# Side-chain swaps in a minibinder against a Rhodobacterales diguanylate cyclase

Target diguanylate cyclase: MCMLLTTSLMRLCHPFLLNLFVLELSKLPDFSTLAEEIDAALLSHVAWKHRLRTAALSQEFSIPVHEIASDTFCRFGQWIASLNPDEQRSYYFERVKTLHSEFHIKAGAIAQMLADGDTATALAALNGVDYNLKSKELASALMEWKASS

Starting binder: SREEAIALISDLIFAAEVAQYIVSSRAKRAGESKEAQEAIDRAFDALIEFLKELREEVKKSPEQ

A model of the two together, with the target as the first chain:
Amino acid sequence: MCMLLTTSLMRLCHPFLLNLFVLELSKLPDFSTLAEEIDAALLSHVAWKHRLRTAALSQEFSIPVHEIASDTFCRFGQWIASLNPDEQRSYYFERVKTLHSEFHIKAGAIAQMLADGDTATALAALNGVDYNLKSKELASALMEWKASS
Amino acid sequence: SREEAIALISDLIFAAEVAQYIVSSRAKRAGESKEAQEAIDRAFDALIEFLKELREEVKKSPEQ
């Protein structure tokens, strides 16, 4: 039962299914560019945990560690770099920028563990308090920023 | 394993909570009726409650 349930849950968390769910959510109207970028960031950064777990469980050794660790490689990182100086000085922007960078550092560390073949340590870190606290702090900061707009 | 299933269910719960926030926030900004907004939240609350109950059942199950 647990093996079949685990296999079924992995299929539900599969990136393809997540992409279909995101596409359905995108059909709802949203007229703010900031709100749209925050929603995309929320979904993509929640999906990082699934991506890393799937890589660990499938023993994937070819992991783009530098891309995962870089807060400037992802869509959201590029978007916040494009903001004008007034937007870049807000409390909400500064908090999200810091948490986003810290999240990518932690995700990159897990990706490095996978690239080194240390699957057990990577899974422990992925389930650990440090990674999950940062993930939730970033999500909360993004939600607060959206609500303030 | 049981531990893996619990971790995956926990991942799904967090993803569902984020999705609920996004869908609810978009419905509110679009001016959907209060009834529609409440129906969205009831659907996500039911899904999240189901996942939490499933996680508790997995914790009680023998390792297979």

All structures and binding effects here were computed, and only experiments could confirm them.

## A7D + I22N + V23I + R29D

In the starting binder, the initial reference, Ala7 grazed target Arg53 and Asn127. Ile22 lay against target Asp39, Leu42 and Leu43, Val23 against Leu25 and Leu28, and Arg29 hydrogen-bonded to Ser149 and the Lys146 backbone.

Predicted affinity fell sharply, and the mutant could not be placed reliably. A polar asparagine among leucines was one plausible cause.

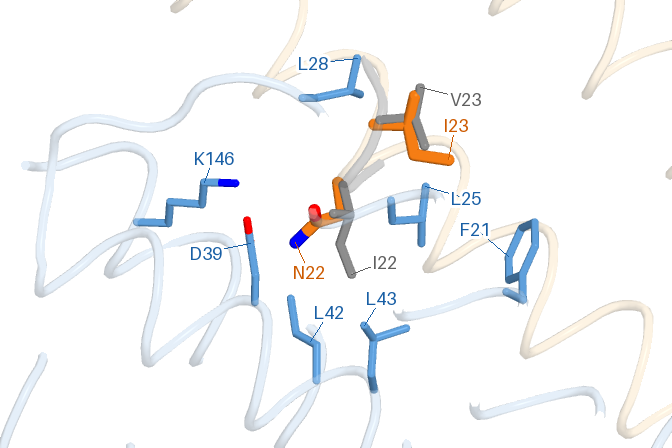
I22N and V23I overlaid on the reference pose near target Leu25, Leu28, Leu42 and Leu43, with old side chains gray, new ones orange and target residues blue. Dashes in these pictures mark polar contacts in a single prediction; only those that persist from model to model count as bonds in the text.

## D11Q + L12I + A15I + R26H

Binder Asp11 formed salt bridges with target Lys49 and Arg53, as Arg26 did with Asp30 and Asp39. Leu12 contacted target Cys13, and Ala15 brushed Val46.

This mutant ranked far lower, with no trustworthy binding mode. Losing complementary charges at both sites probably contributed.

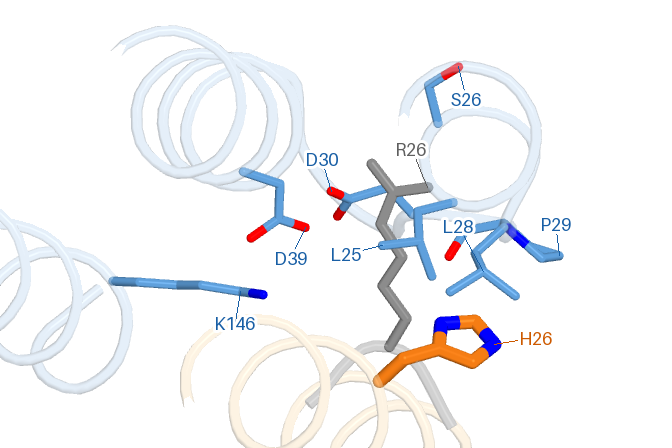
R26H beside target Leu28, Asp30 and Asp39.

## E53K

Glu53, on the binder's second helix, made no lasting contact with the target.

The charge reversal was predicted to be neutral and was not kept. Lys53 also stayed clear of the target, which likely explained the indifference.

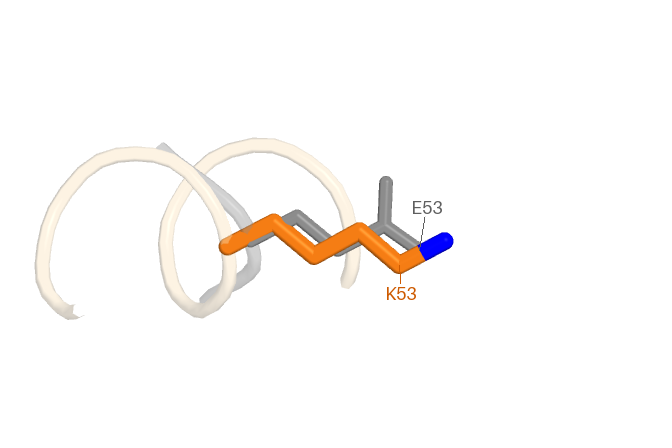
E53K, with no target residue near enough to show.

## Q64I

Gln64, the binder's last residue, only skimmed target Met1 and Cys2.

The mutant scored level with the reference, which stayed. Ile64 found no stable partner, and the binder settled differently, losing contacts to target Leu9, Met10 and Leu28 at no evident cost.

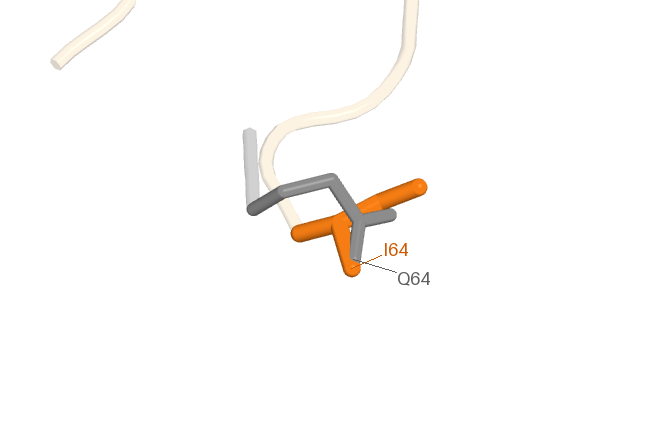
Q64I with the old binder overlaid on the new pose and no target residue nearby.

## L12A + F44Y

Binder Leu12 rested against target Cys13, while Phe44, on the second helix, lightly touched target Phe21.

Predicted affinity rose, and this mutant became the reference. Neither new residue held a persistent contact, and binder Arg29 largely let go of target Lys146, so the contacts did not explain the gain.

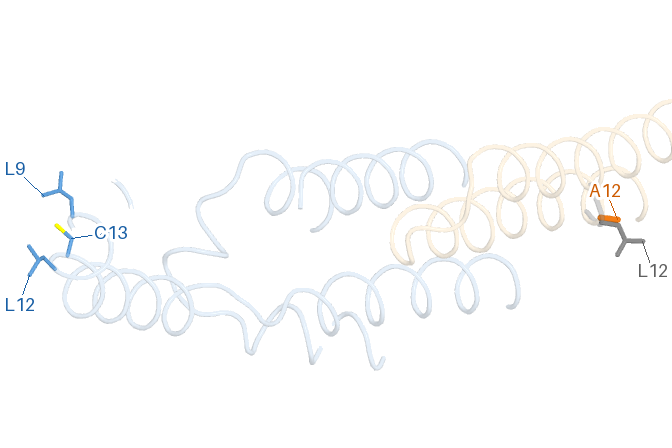
L12A near target Leu9, Leu12 and Cys13.

## E4M + D11Y + V18M + R29I

Binder Asp11 paired with target Lys49 and Arg53, and Val18 nestled against Leu42 and Val46. Glu4 and Arg29 made only glancing contacts.

The set was predicted to be strongly deleterious, leaving no dependable pose. Tyrosine could not replace the aspartate's charge, and methionine may have crowded the Val18 site.

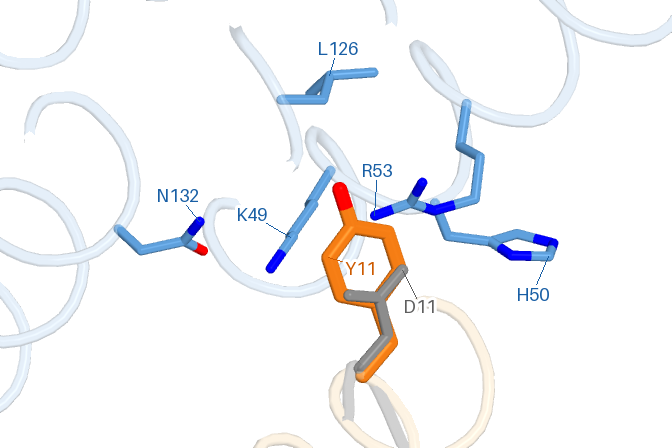
D11Y overlaid on the reference pose beside target Lys49, His50 and Arg53.

## D11I + Y21L + S25D + R29Q

Binder Asp11 still bridged target Lys49 and Arg53. Tyr21 lay along target Leu42, Met143 and Lys146 and hydrogen-bonded to the Met143 backbone. Ser25 hydrogen-bonded to target Lys146, which Arg29 just reached.

The mutant scored far below the reference and had no credible placement. Removing both the acid at 11 and the ring at 21 may have been too costly.

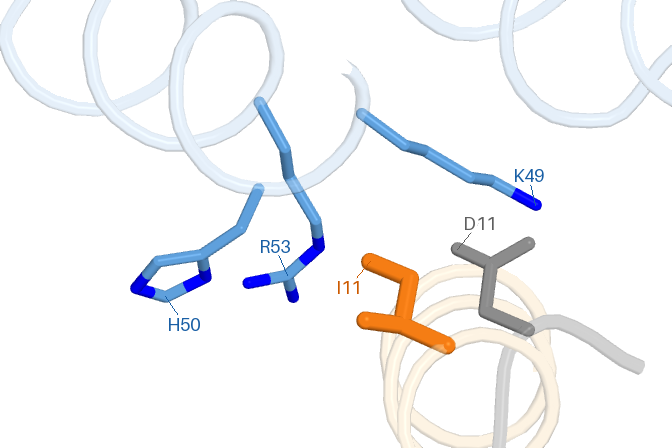
D11I next to target Lys49, His50 and Arg53.

## Y21F

Binder Tyr21 set its ring against target Leu42, Met143 and Lys146, with a hydrogen bond to the Met143 backbone.

Removing the hydroxyl was predicted to be beneficial, and the swap entered the reference. Phe21 kept the same neighbors without the hydrogen bond. Binder Arg29 re-engaged target Lys146, while Phe14 lost Lys136. This largely nonpolar site apparently valued the ring, and the hydroxyl's bond may not have repaid the cost of shedding water.

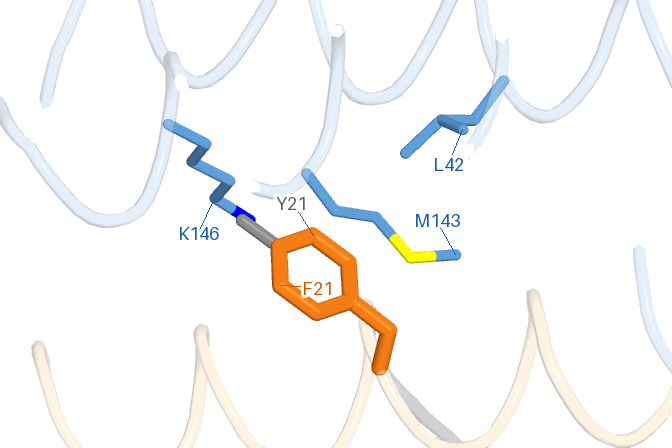
Y21F, with the old binder overlaid on the new pose, near target Leu42, Met143 and Lys146.

## I22T + S25D + R26M + L47K

Binder Ile22 sat against target Asp39, Leu42 and Leu43, Ser25 hydrogen-bonded to Lys146, and Arg26 paired with Asp30 and Asp39. Leu47 had no regular target partner.

Predicted affinity fell steeply, and the pose became uncertain. Threonine offered less nonpolar surface and methionine no charge, either of which could have mattered.

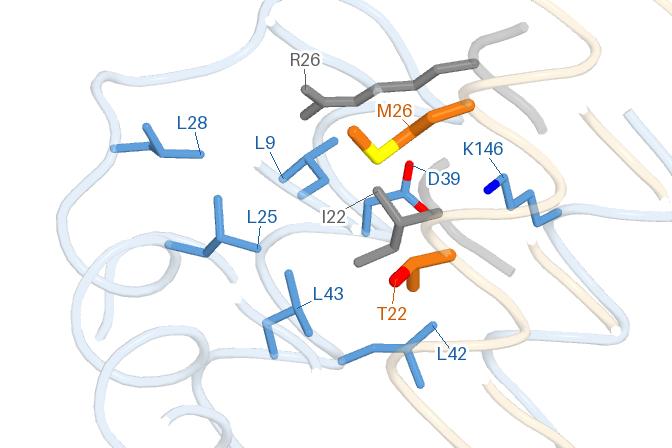
I22T and R26M among target Leu25, Leu28, Asp39, Leu42 and Leu43.

## A5R + A15V + V18I + D45S

Binder Ala15 touched target Leu18, and Val18 contacted Leu42 and Val46. Ala5 and Asp45 did not engage the target.

This mutant ranked higher and replaced the reference. Arg5 reached target Thr6, Val15 met Phe21, and Ile18 kept Val46, while Ser45 remained unengaged. Binder Phe14 regained target Lys136. Slightly larger branched side chains plausibly filled the hydrophobic interface better, though no swap was tested alone.

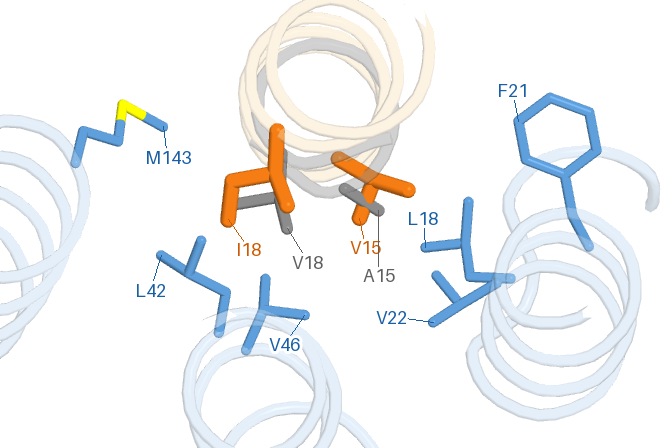
V18I and A15V facing target Leu18, Phe21, Leu42 and Val46.

## I18D + R26H

Binder Ile18 leaned on target Val46. Arg26 formed a salt bridge with target Asp39 and hydrogen bonds to the Ser26 and Leu28 backbones.

The pair was predicted to be highly deleterious, with no convincing complex. Aspartate brought charge to a nonpolar site, and the shorter, mostly neutral histidine probably could not reproduce arginine's bonds.

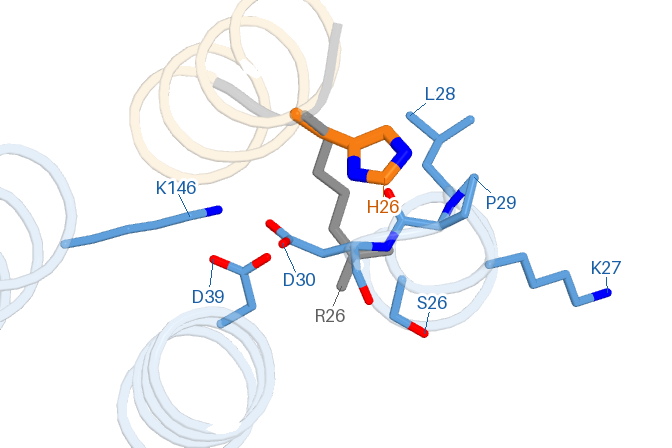
R26H overlaid on the reference pose near target Ser26, Leu28, Asp30 and Asp39.

## F21Q + Q64S

Binder Phe21 covered target Leu42, Met143 and Lys146, whereas Gln64 had no consistent contact.

The mutant ranked far lower and lacked a well-defined pose. Since position 64 had tolerated an earlier swap, exchanging the ring for a polar amide was the likelier cause.

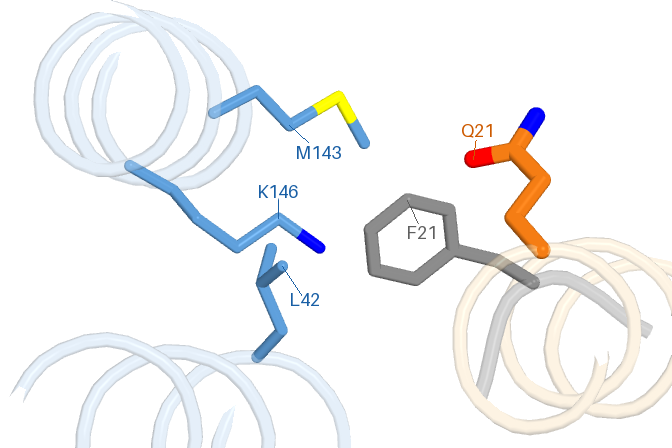
F21Q beside target Leu42, Met143 and Lys146.

## A7S + S25T + A43G + E53K

Binder Ala7 lay just within reach of target Arg53 and Asn127, and Ser25 hydrogen-bonded to Lys146. Ala43 and Glu53 were outside the interface.

The mutant scored above the reference and took its place. Ser7 added a hydrogen bond to target Asn127, Thr25 preserved the one to Lys146, and Gly43 and Lys53 stayed unengaged. The binder also repositioned, giving Glu4 a salt bridge with target Arg11. These polar additions may have helped, while E53K had been neutral alone.

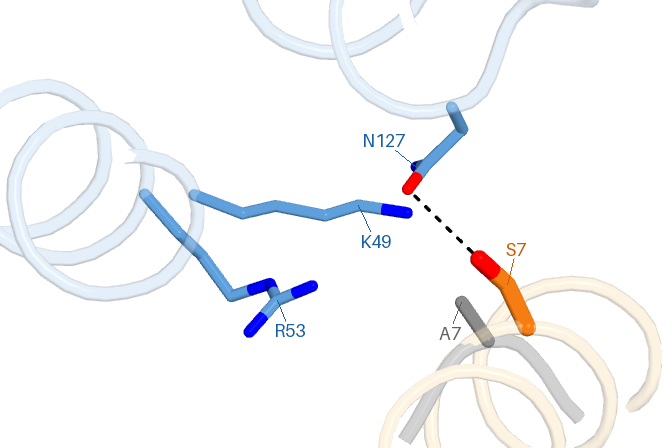
A7S near target Lys49, Arg53 and Asn127.

## E4Y + D11P + F21V + I22L

Binder Glu4 paired with target Arg11, and Asp11 with Lys49 and Arg53. Phe21 and Ile22 shared target Leu42, with Ile22 also contacting Leu25, Asp39 and Leu43.

Predicted affinity fell drastically, and no reliable pose emerged. Proline removed a charge and probably disturbed the helix, while valine gave up the ring, so the conservative I22L could not be judged.

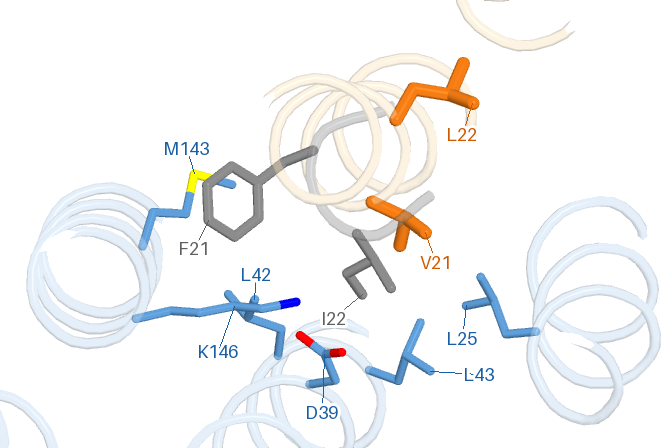
I22L and F21V overlaid on the reference pose near target Leu25, Leu42, Leu43 and Met143.

## E4M + I9V + R29A + A36I

Binder Glu4 bridged to target Arg11, Ile9 touched Met10, and Arg29 hydrogen-bonded to Lys146 and Ser149. Ala36 had no target partner.

Predicted affinity was essentially unchanged, and the reference stood. In a somewhat altered pose, Met4 merely brushed target Asn127, and Val9, Ala29 and Ile36 held no contacts. The lost peripheral interactions therefore seemed dispensable, unless other changes compensated.

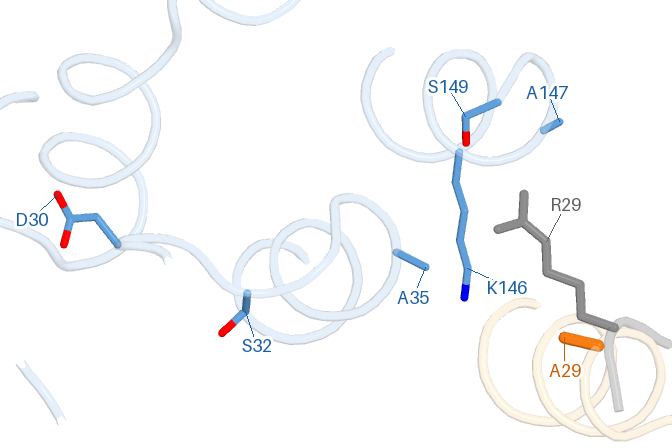
R29A near target Asp30, Lys146 and Ser149.

## F14S

Binder Phe14 fitted against target Val46, Lys136 and Ala139.

This single swap was predicted to be severely deleterious. Ser14 scarcely reached target Val46, and the binder moved, with Glu4 and Arg5 losing their contacts to Thr7, Arg11 and Met10. The ring had probably served as a hydrophobic anchor that a small polar side chain could not replace.

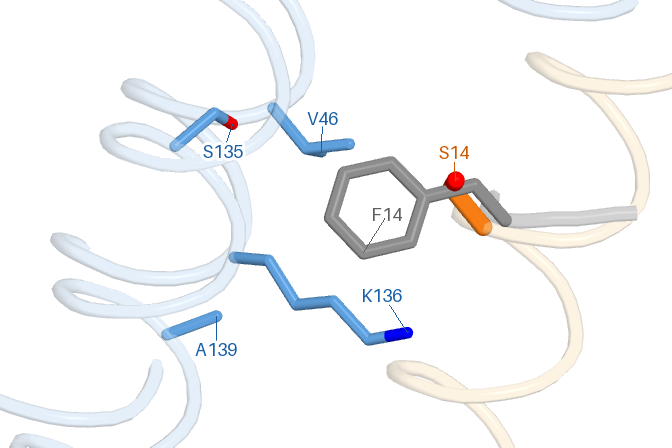
F14S beside target Val46, Lys136 and Ala139.

## The final design

The best design was the A7S + S25T + A43G + E53K mutant, which also carried L12A, F44Y, Y21F, A5R, A15V, V18I and D45S. It ranked far higher than the start, with a confidently predicted interface.

Final binder: SREERISLISDAIFVAEIAQFIVSTRAKRAGESKEAQEAIDRGYSALIEFLKKLREEVKKSPEQ

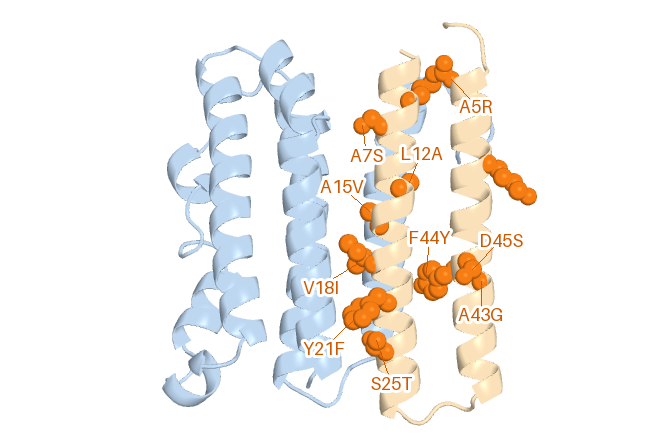
The final complex, with the target pale blue, the binder pale orange and side chains differing from the start as orange spheres.

## What the predictions favored

The predictions favored a hydrophobic stripe along the binder's first helix. Single swaps supported phenylalanine over serine at 14, against target Val46, Lys136 and Ala139, and over tyrosine at 21, against Leu42, Met143 and Lys146. Branched side chains completed the stripe: Val15 against target Leu18 and Phe21, Ile18 against Val46 and Met143, and Ile22 against Leu25, Leu42 and Leu43.

Complementary charges flanked it, with binder Asp11 facing target Lys49 and Arg53, and Arg26 facing Asp39. Every mutant replacing either ranked far lower, though always with other swaps present. Small hydroxyl side chains at binder positions 7 and 25 suited target Asn127 and Lys146. Binder positions 4, 9, 29, 53 and 64 appeared more forgiving.

The predictions argued against losing either aromatic ring, putting polar residues at 14, 18, 21 or 22, or neutralizing the charges at 11 and 26.